Designing a nanobody against a bacterial reductase

The target is bacterial NADPH-dependent 7-cyano-7-deazaguanine reductase. The site of interest consists mainly of two helical stretches and nearby loops.

Target sequence: MVEAEGRRYPFASVEALTPEVLETFPFEYAGREALVEITTDEFTAVCPYSGLPDFGTLTVRYLPAGSCIELKSFKYYLTSFRNVGIYQEHAAPRILDDLVACCAPPWMEVVLDYRLRGGIHTVVTVSHGRR

Starting nanobody: QLQLVESGGGLVQAGGSMRLSCAASGSIEYYAMGWHRQAPGKQRELVAAILNGVIKYDDSVKGRFTISRDNTKNTVYLQMNSLKVEDTAVYYCARAENFNRKPEYWGQGTQVTVSS

Numbering runs sequentially along each chain, without an antibody scheme. Every structure and outcome here is a computational prediction rather than a measurement.

At the start, the binder's CDR3 residues 98 to 101 meet target Pro19, Glu20, Leu22, Asp98, Ala101 and Cys102. Its CDR2 residues Leu51, Asn52 and Val54 gather around target Ala104, and its CDR1 residue Tyr30 touches target Gly66. All substitutions are in the binder.

Would a candidate with Leu51 to Asn and Phe99 to Leu bind more weakly than the start, or more strongly?

Result: Far more weakly, by prediction. Binder Leu51 and Phe99 normally rest against target Ala104 and Ala101, respectively, but this candidate cannot be placed reliably. A polar amide may be a poor partner for alanine's methyl group, though the two substitutions are not separated.

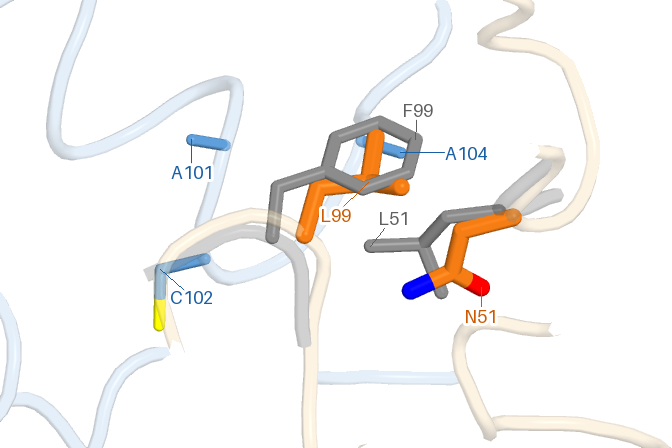
Leu51 to Asn and Phe99 to Leu, overlaid on the earlier pose, with old side chains gray, new ones orange and target Ala101, Cys102 and Ala104 blue. These views use one predicted model apiece and draw its polar contacts as dashes; the discussion ignores those that don't recur across predictions.

Should Glu97 to Tyr with Arg101 to Lys be considered a downgrade from the start?

Result: Yes, a predicted downgrade. Beforehand, binder Arg101 hydrogen-bonds to the backbone of target Glu20 and Leu22, while Glu97 has no stable contact. The new placement is uncertain, leaving the cause open.

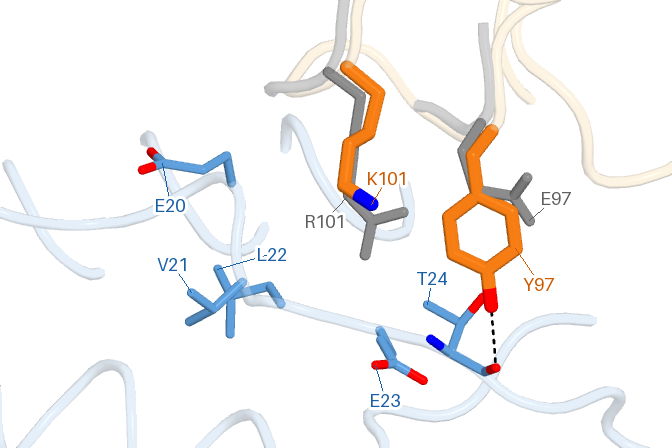
Glu97 to Tyr and Arg101 to Lys beside target Glu20 through Thr24.

Does Phe99 to Leu with Arg101 to Lys push affinity up or down?

Result: Up, in the prediction, and both are carried forward. Binder Leu99 preserves the packing and backbone hydrogen bond with target Ala101, while Lys101 bonds to target Glu20 but not Leu22. Binder Val54 gains contact with target Val100, and Asn52 loses its bond to target Cys103. Both substitutions appear in earlier losing pairs, which casts suspicion on their partners there, Asn51 and Tyr97.

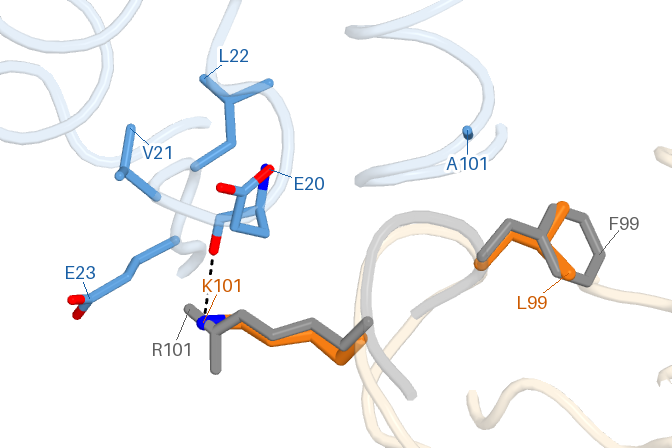
Phe99 to Leu and Arg101 to Lys near target Glu20, Leu22 and Ala101.

Would Tyr30 to Gly with Ile55 to Thr weaken or strengthen binding relative to the best design so far?

Result: Strengthen it, as modelled, and both are kept. Removing the ring ends binder position 30's contact with target Ala65 and Gly66, and position 55 has no lasting contact either way. The contacts do not explain the gain.

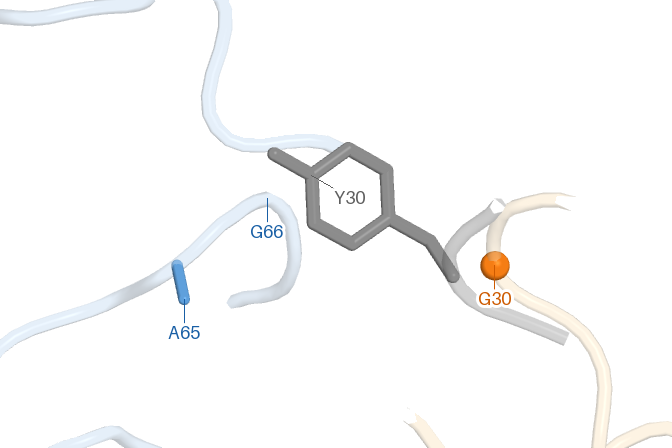
Tyr30 to Gly beside target Ala65 and Gly66.

Is Leu51 to Asn with Asn100 to Met a downgrade?

Result: Yes, a large one is predicted, with no dependable placement. In the best design so far, Leu51 touches target Cys103 and Ala104, while Asn100 lies against target Pro19 and Ala101 and hydrogen-bonds to the backbone of target Asp98. Methionine's side chain cannot donate such a bond, which may contribute.

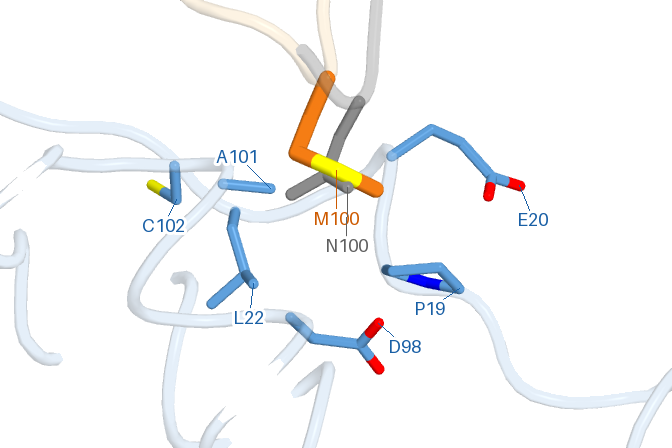
Asn100 to Met near target Pro19, Asp98 and Ala101.

Which way does Leu51 to Val with Asn52 to Ser move affinity?

Result: Predicted affinity falls steeply. Before the change, binder Asn52 hydrogen-bonds to the backbone of target Ala104, with Leu51 packed alongside. Both replacements are shorter and may not reach, although the new arrangement is too uncertain to confirm this.

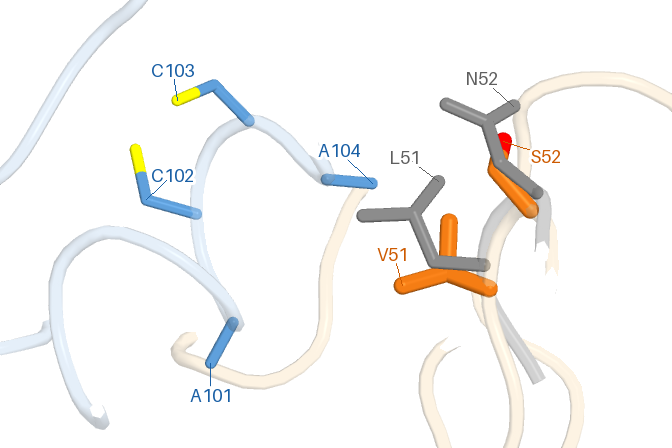
Leu51 to Val and Asn52 to Ser beside target Ala101 through Ala104.

Would a candidate with Gly53 to Asp and Leu99 to Met bind more weakly or more strongly?

Result: Stronger binding is expected, and both join the best design so far. Binder position 53 makes no persistent contact before or after, and Met99 retains the packing and backbone bond with target Ala101. Flexible methionine may settle better over that small side chain, but the unchanged contacts single out neither substitution.

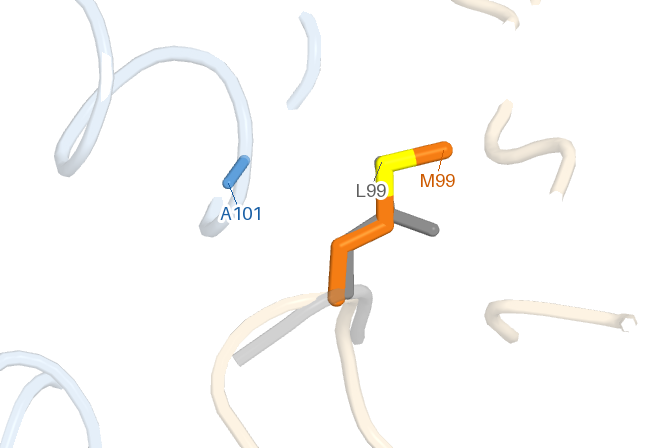
Leu99 to Met beside target Ala101.

Should Asn98 to Glu with Lys101 to Tyr count as a downgrade?

Result: Yes, a severe one in the prediction, and no clear binding position emerges. Binder Asn98 ordinarily touches target Cys102, and Lys101 bonds to the backbone of target Glu20. Adding a negative charge and removing a positive one may be unfavorable at a site with acidic residues.

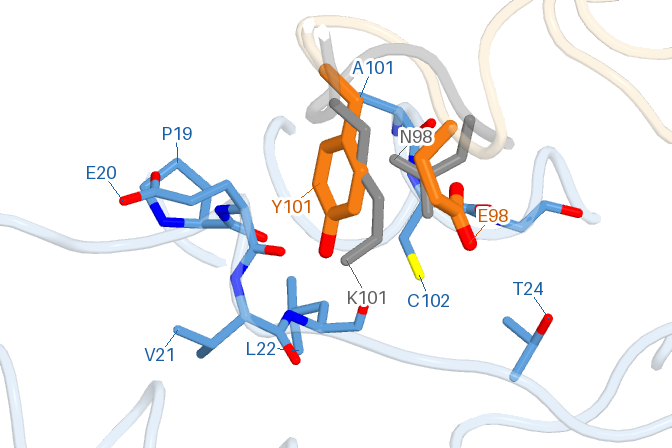
Asn98 to Glu and Lys101 to Tyr, overlaid on the earlier pose near target Glu20 and Cys102.

Does Met99 to Glu with Asn100 to Val raise or lower affinity?

Result: It lowers computed affinity greatly, and the placement becomes unreliable. Glutamate would bring charge to the nonpolar contact with target Ala101, while valine lacks the amide suited to target Asp98's backbone. Either could be responsible.

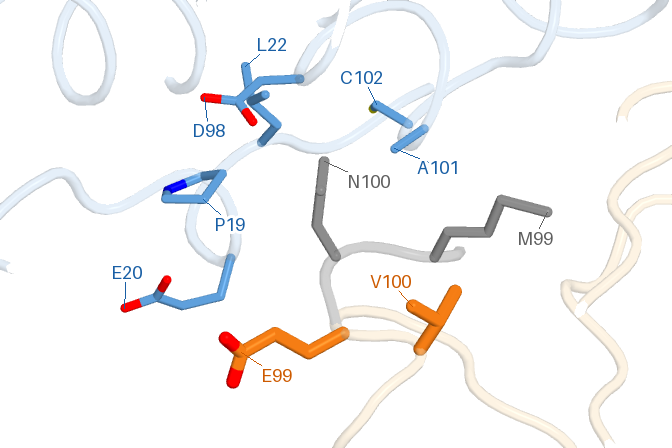
Met99 to Glu and Asn100 to Val, overlaid on the earlier pose near target Asp98 and Ala101.

Would Asn98 to Phe with Lys101 to Met make binding weaker or stronger?

Result: Much weaker, as modelled, with no trustworthy docking. Phenylalanine may be too bulky for asparagine's place against target Cys102, and methionine has no amino group on its side chain to offer target Glu20's backbone.

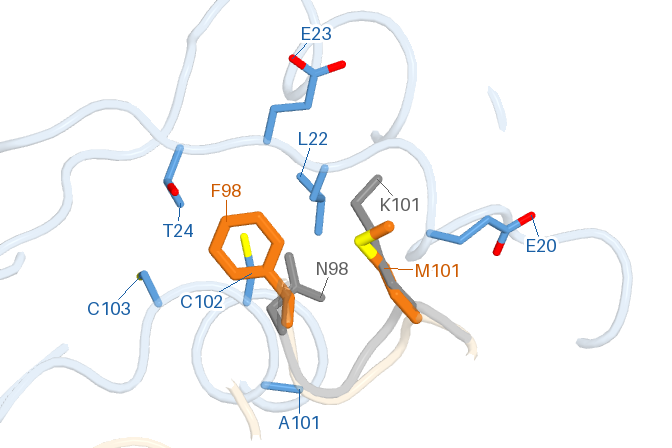
Asn98 to Phe and Lys101 to Met, overlaid on the earlier pose near target Glu20 and Cys102.

Is Met99 to Phe with Asn100 to Met a step down?

Result: Yes, a long one, by prediction. Binder Met100 spreads onto target Glu20 and Cys102 but drops the bond to Asp98, and Phe99 touches target Ala101 without the backbone bond. Elsewhere, binder Glu29 reaches target Ala65 and Gly66, Glu97 bonds to target Thr24's backbone, and Val54 leaves target Val100. Since Phe99 makes its backbone bond in the starting design, Met100 is the likelier cause of this apparent shift.

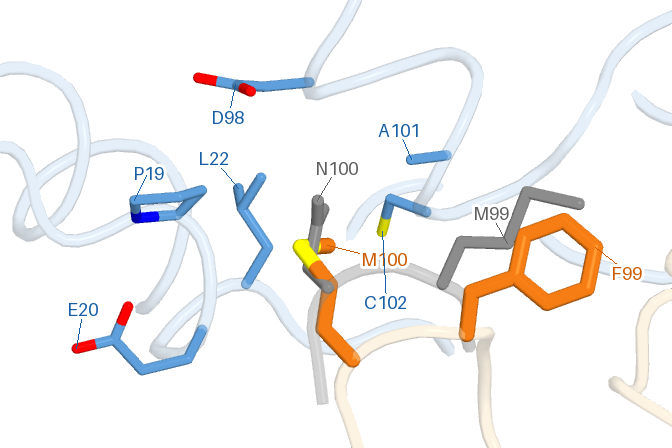
Met99 to Phe and Asn100 to Met near target Pro19, Asp98 and Ala101.

Does Asn52 to Leu with Val54 to Ile send affinity up or down?

Result: Far down, in the computation. Binder Ile54 still meets target Val100 and Ala104, and Leu52 still touches target Ala104. What disappears is Asn52's hydrogen bonding, which at this stage reaches the backbone of target Cys103 and Ala104. Leucine resembles asparagine in size, so the missing amide is the likely explanation.

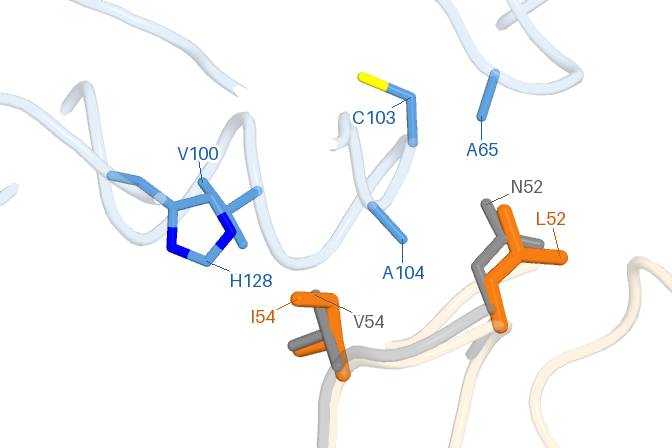
Asn52 to Leu and Val54 to Ile near target Val100, Cys103 and Ala104.

Would Leu51 to Phe with Lys101 to Trp loosen or tighten binding?

Result: Much looser binding is predicted, and the candidate has no well-defined position. Large rings may not fit where binder Leu51 meets target Cys103 and Ala104, or where slender Lys101 reaches target Glu20.

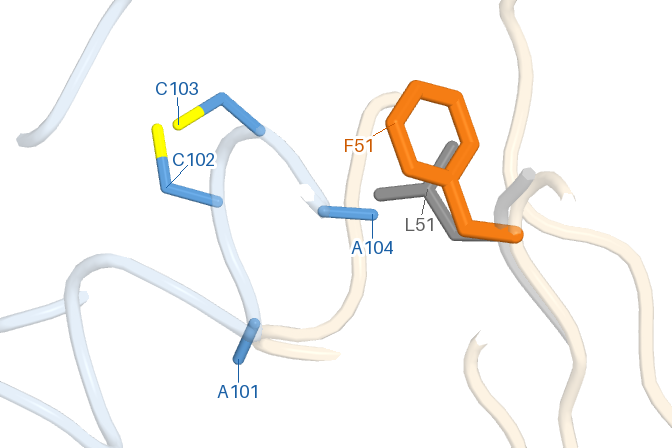
Leu51 to Phe, overlaid on the earlier pose beside target Ala101 through Ala104.

Does Met99 to Thr with Asn100 to Arg amount to a downgrade?

Result: Yes, a major predicted downgrade. Binder Arg100 touches target Pro19 and Glu20 and forms a salt bridge with Asp98 in place of the backbone bond, while Thr99 only grazes target Ala101. Binder Glu29 and Glu97 gain the contacts seen with Phe99 and Met100, and Val54 again leaves target Val100. The charge pair seemingly cannot make up for the lost fit.

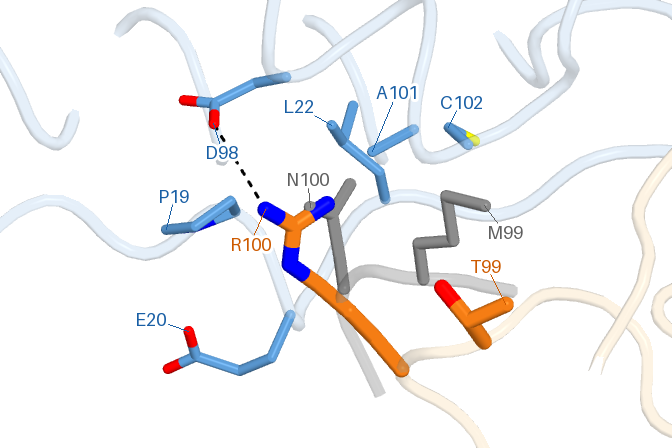
Met99 to Thr and Asn100 to Arg near target Glu20, Asp98 and Ala101.

In which direction does Asn98 to Gln with Asn100 to Val push affinity?

Result: Sharply down, as computed, with the placement unresolved. Glutamine lengthens the side chain facing target Cys102, and valine removes the amide near target Asp98. Valine at binder position 100 now features in two heavy losses, making it a suspect without clearing glutamine.

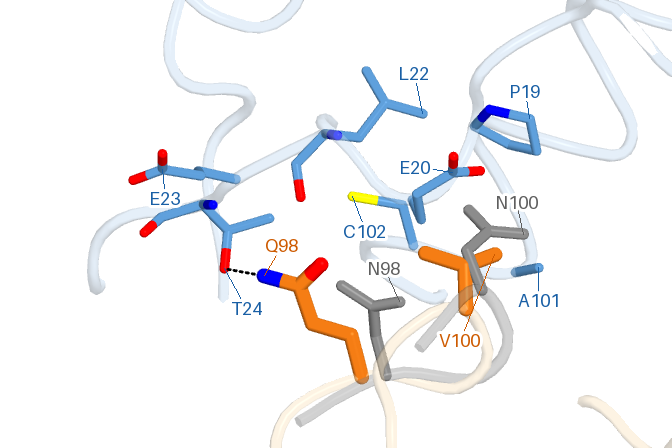
Asn98 to Gln and Asn100 to Val near target Pro19, Ala101 and Cys102.

Would a candidate with Val54 to His and Asn100 to Phe bind more weakly or more strongly?

Result: More weakly, by prediction. Binder His54 stays on target Val100 but trades Ala104 for Ala101. Binder Phe100 covers target Pro19, Glu20, Asp98, Ala101 and Cys102, without the hydrogen bond. Binder Glu29 also picks up target Ala65 and Gly66, and Leu51 adds target Cys102. Broader contact appears not to repay what is lost.

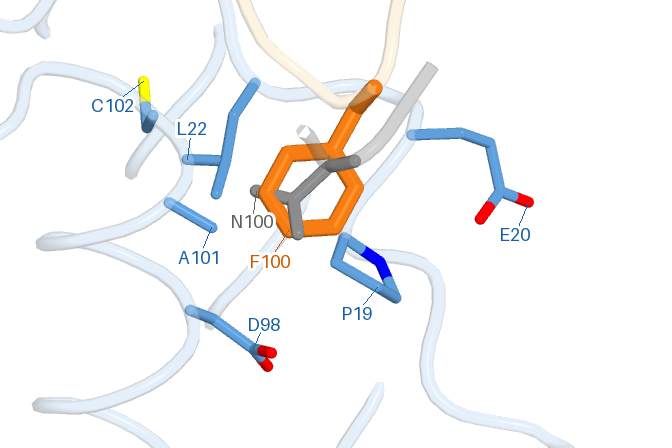
Asn100 to Phe near target Pro19, Asp98 and Cys102.

Should Leu51 to Asp with Met99 to Val be considered a downgrade?

Result: Yes, a large one is expected, and no reliable complex is modelled. Burying aspartate's charge against target Cys103 and Ala104 is probably costly, and short, branched valine may cover target Ala101 less well than methionine.

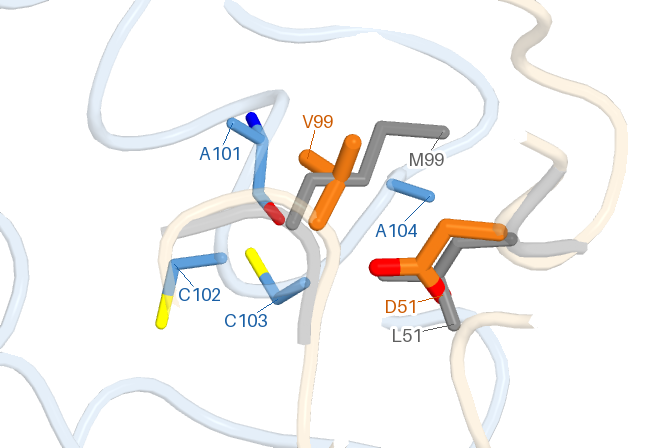
Leu51 to Asp and Met99 to Val, overlaid on the earlier pose beside target Ala101 through Ala104.

The best design overall carries Tyr30 to Gly, Gly53 to Asp, Ile55 to Thr, Phe99 to Met and Arg101 to Lys. It is predicted to be far better than the start, with a confidently modelled interface.

Final sequence: QLQLVESGGGLVQAGGSMRLSCAASGSIEGYAMGWHRQAPGKQRELVAAILNDVTKYDDSVKGRFTISRDNTKNTVYLQMNSLKVEDTAVYYCARAENMNKKPEYWGQGTQVTVSS

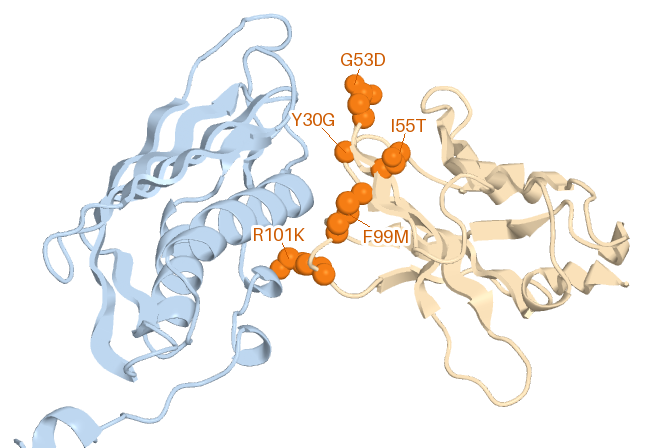
The final complex, with the target pale blue, the binder pale orange and side chains that differ from the start as orange spheres.

The predictions favor a binder that hydrogen-bonds to this target's backbone and packs moderately sized side chains around it, though paired substitutions make each position's preference an inference. In CDR2, they favor nonpolar Leu51 and Val54 against target Val100, Cys103 and Ala104, with Asn52's amide bonding to the backbone of the last two. In CDR3, they favor compact Asn98 on target Cys102, flexible, nonpolar Met99 on target Ala101, Asn100 bonding to target Asp98's backbone, and positively charged Lys101 reaching target Glu20's backbone.

They disfavor replacing binder Asn52 or Asn100, changing Leu51's size or polarity, enlarging Asn98, putting charged or short branched residues at position 99, and placing aromatic or nonpolar residues at position 101. Candidates that trade a backbone hydrogen bond at binder position 100 for wider packing or a salt bridge are all predicted to fare worse.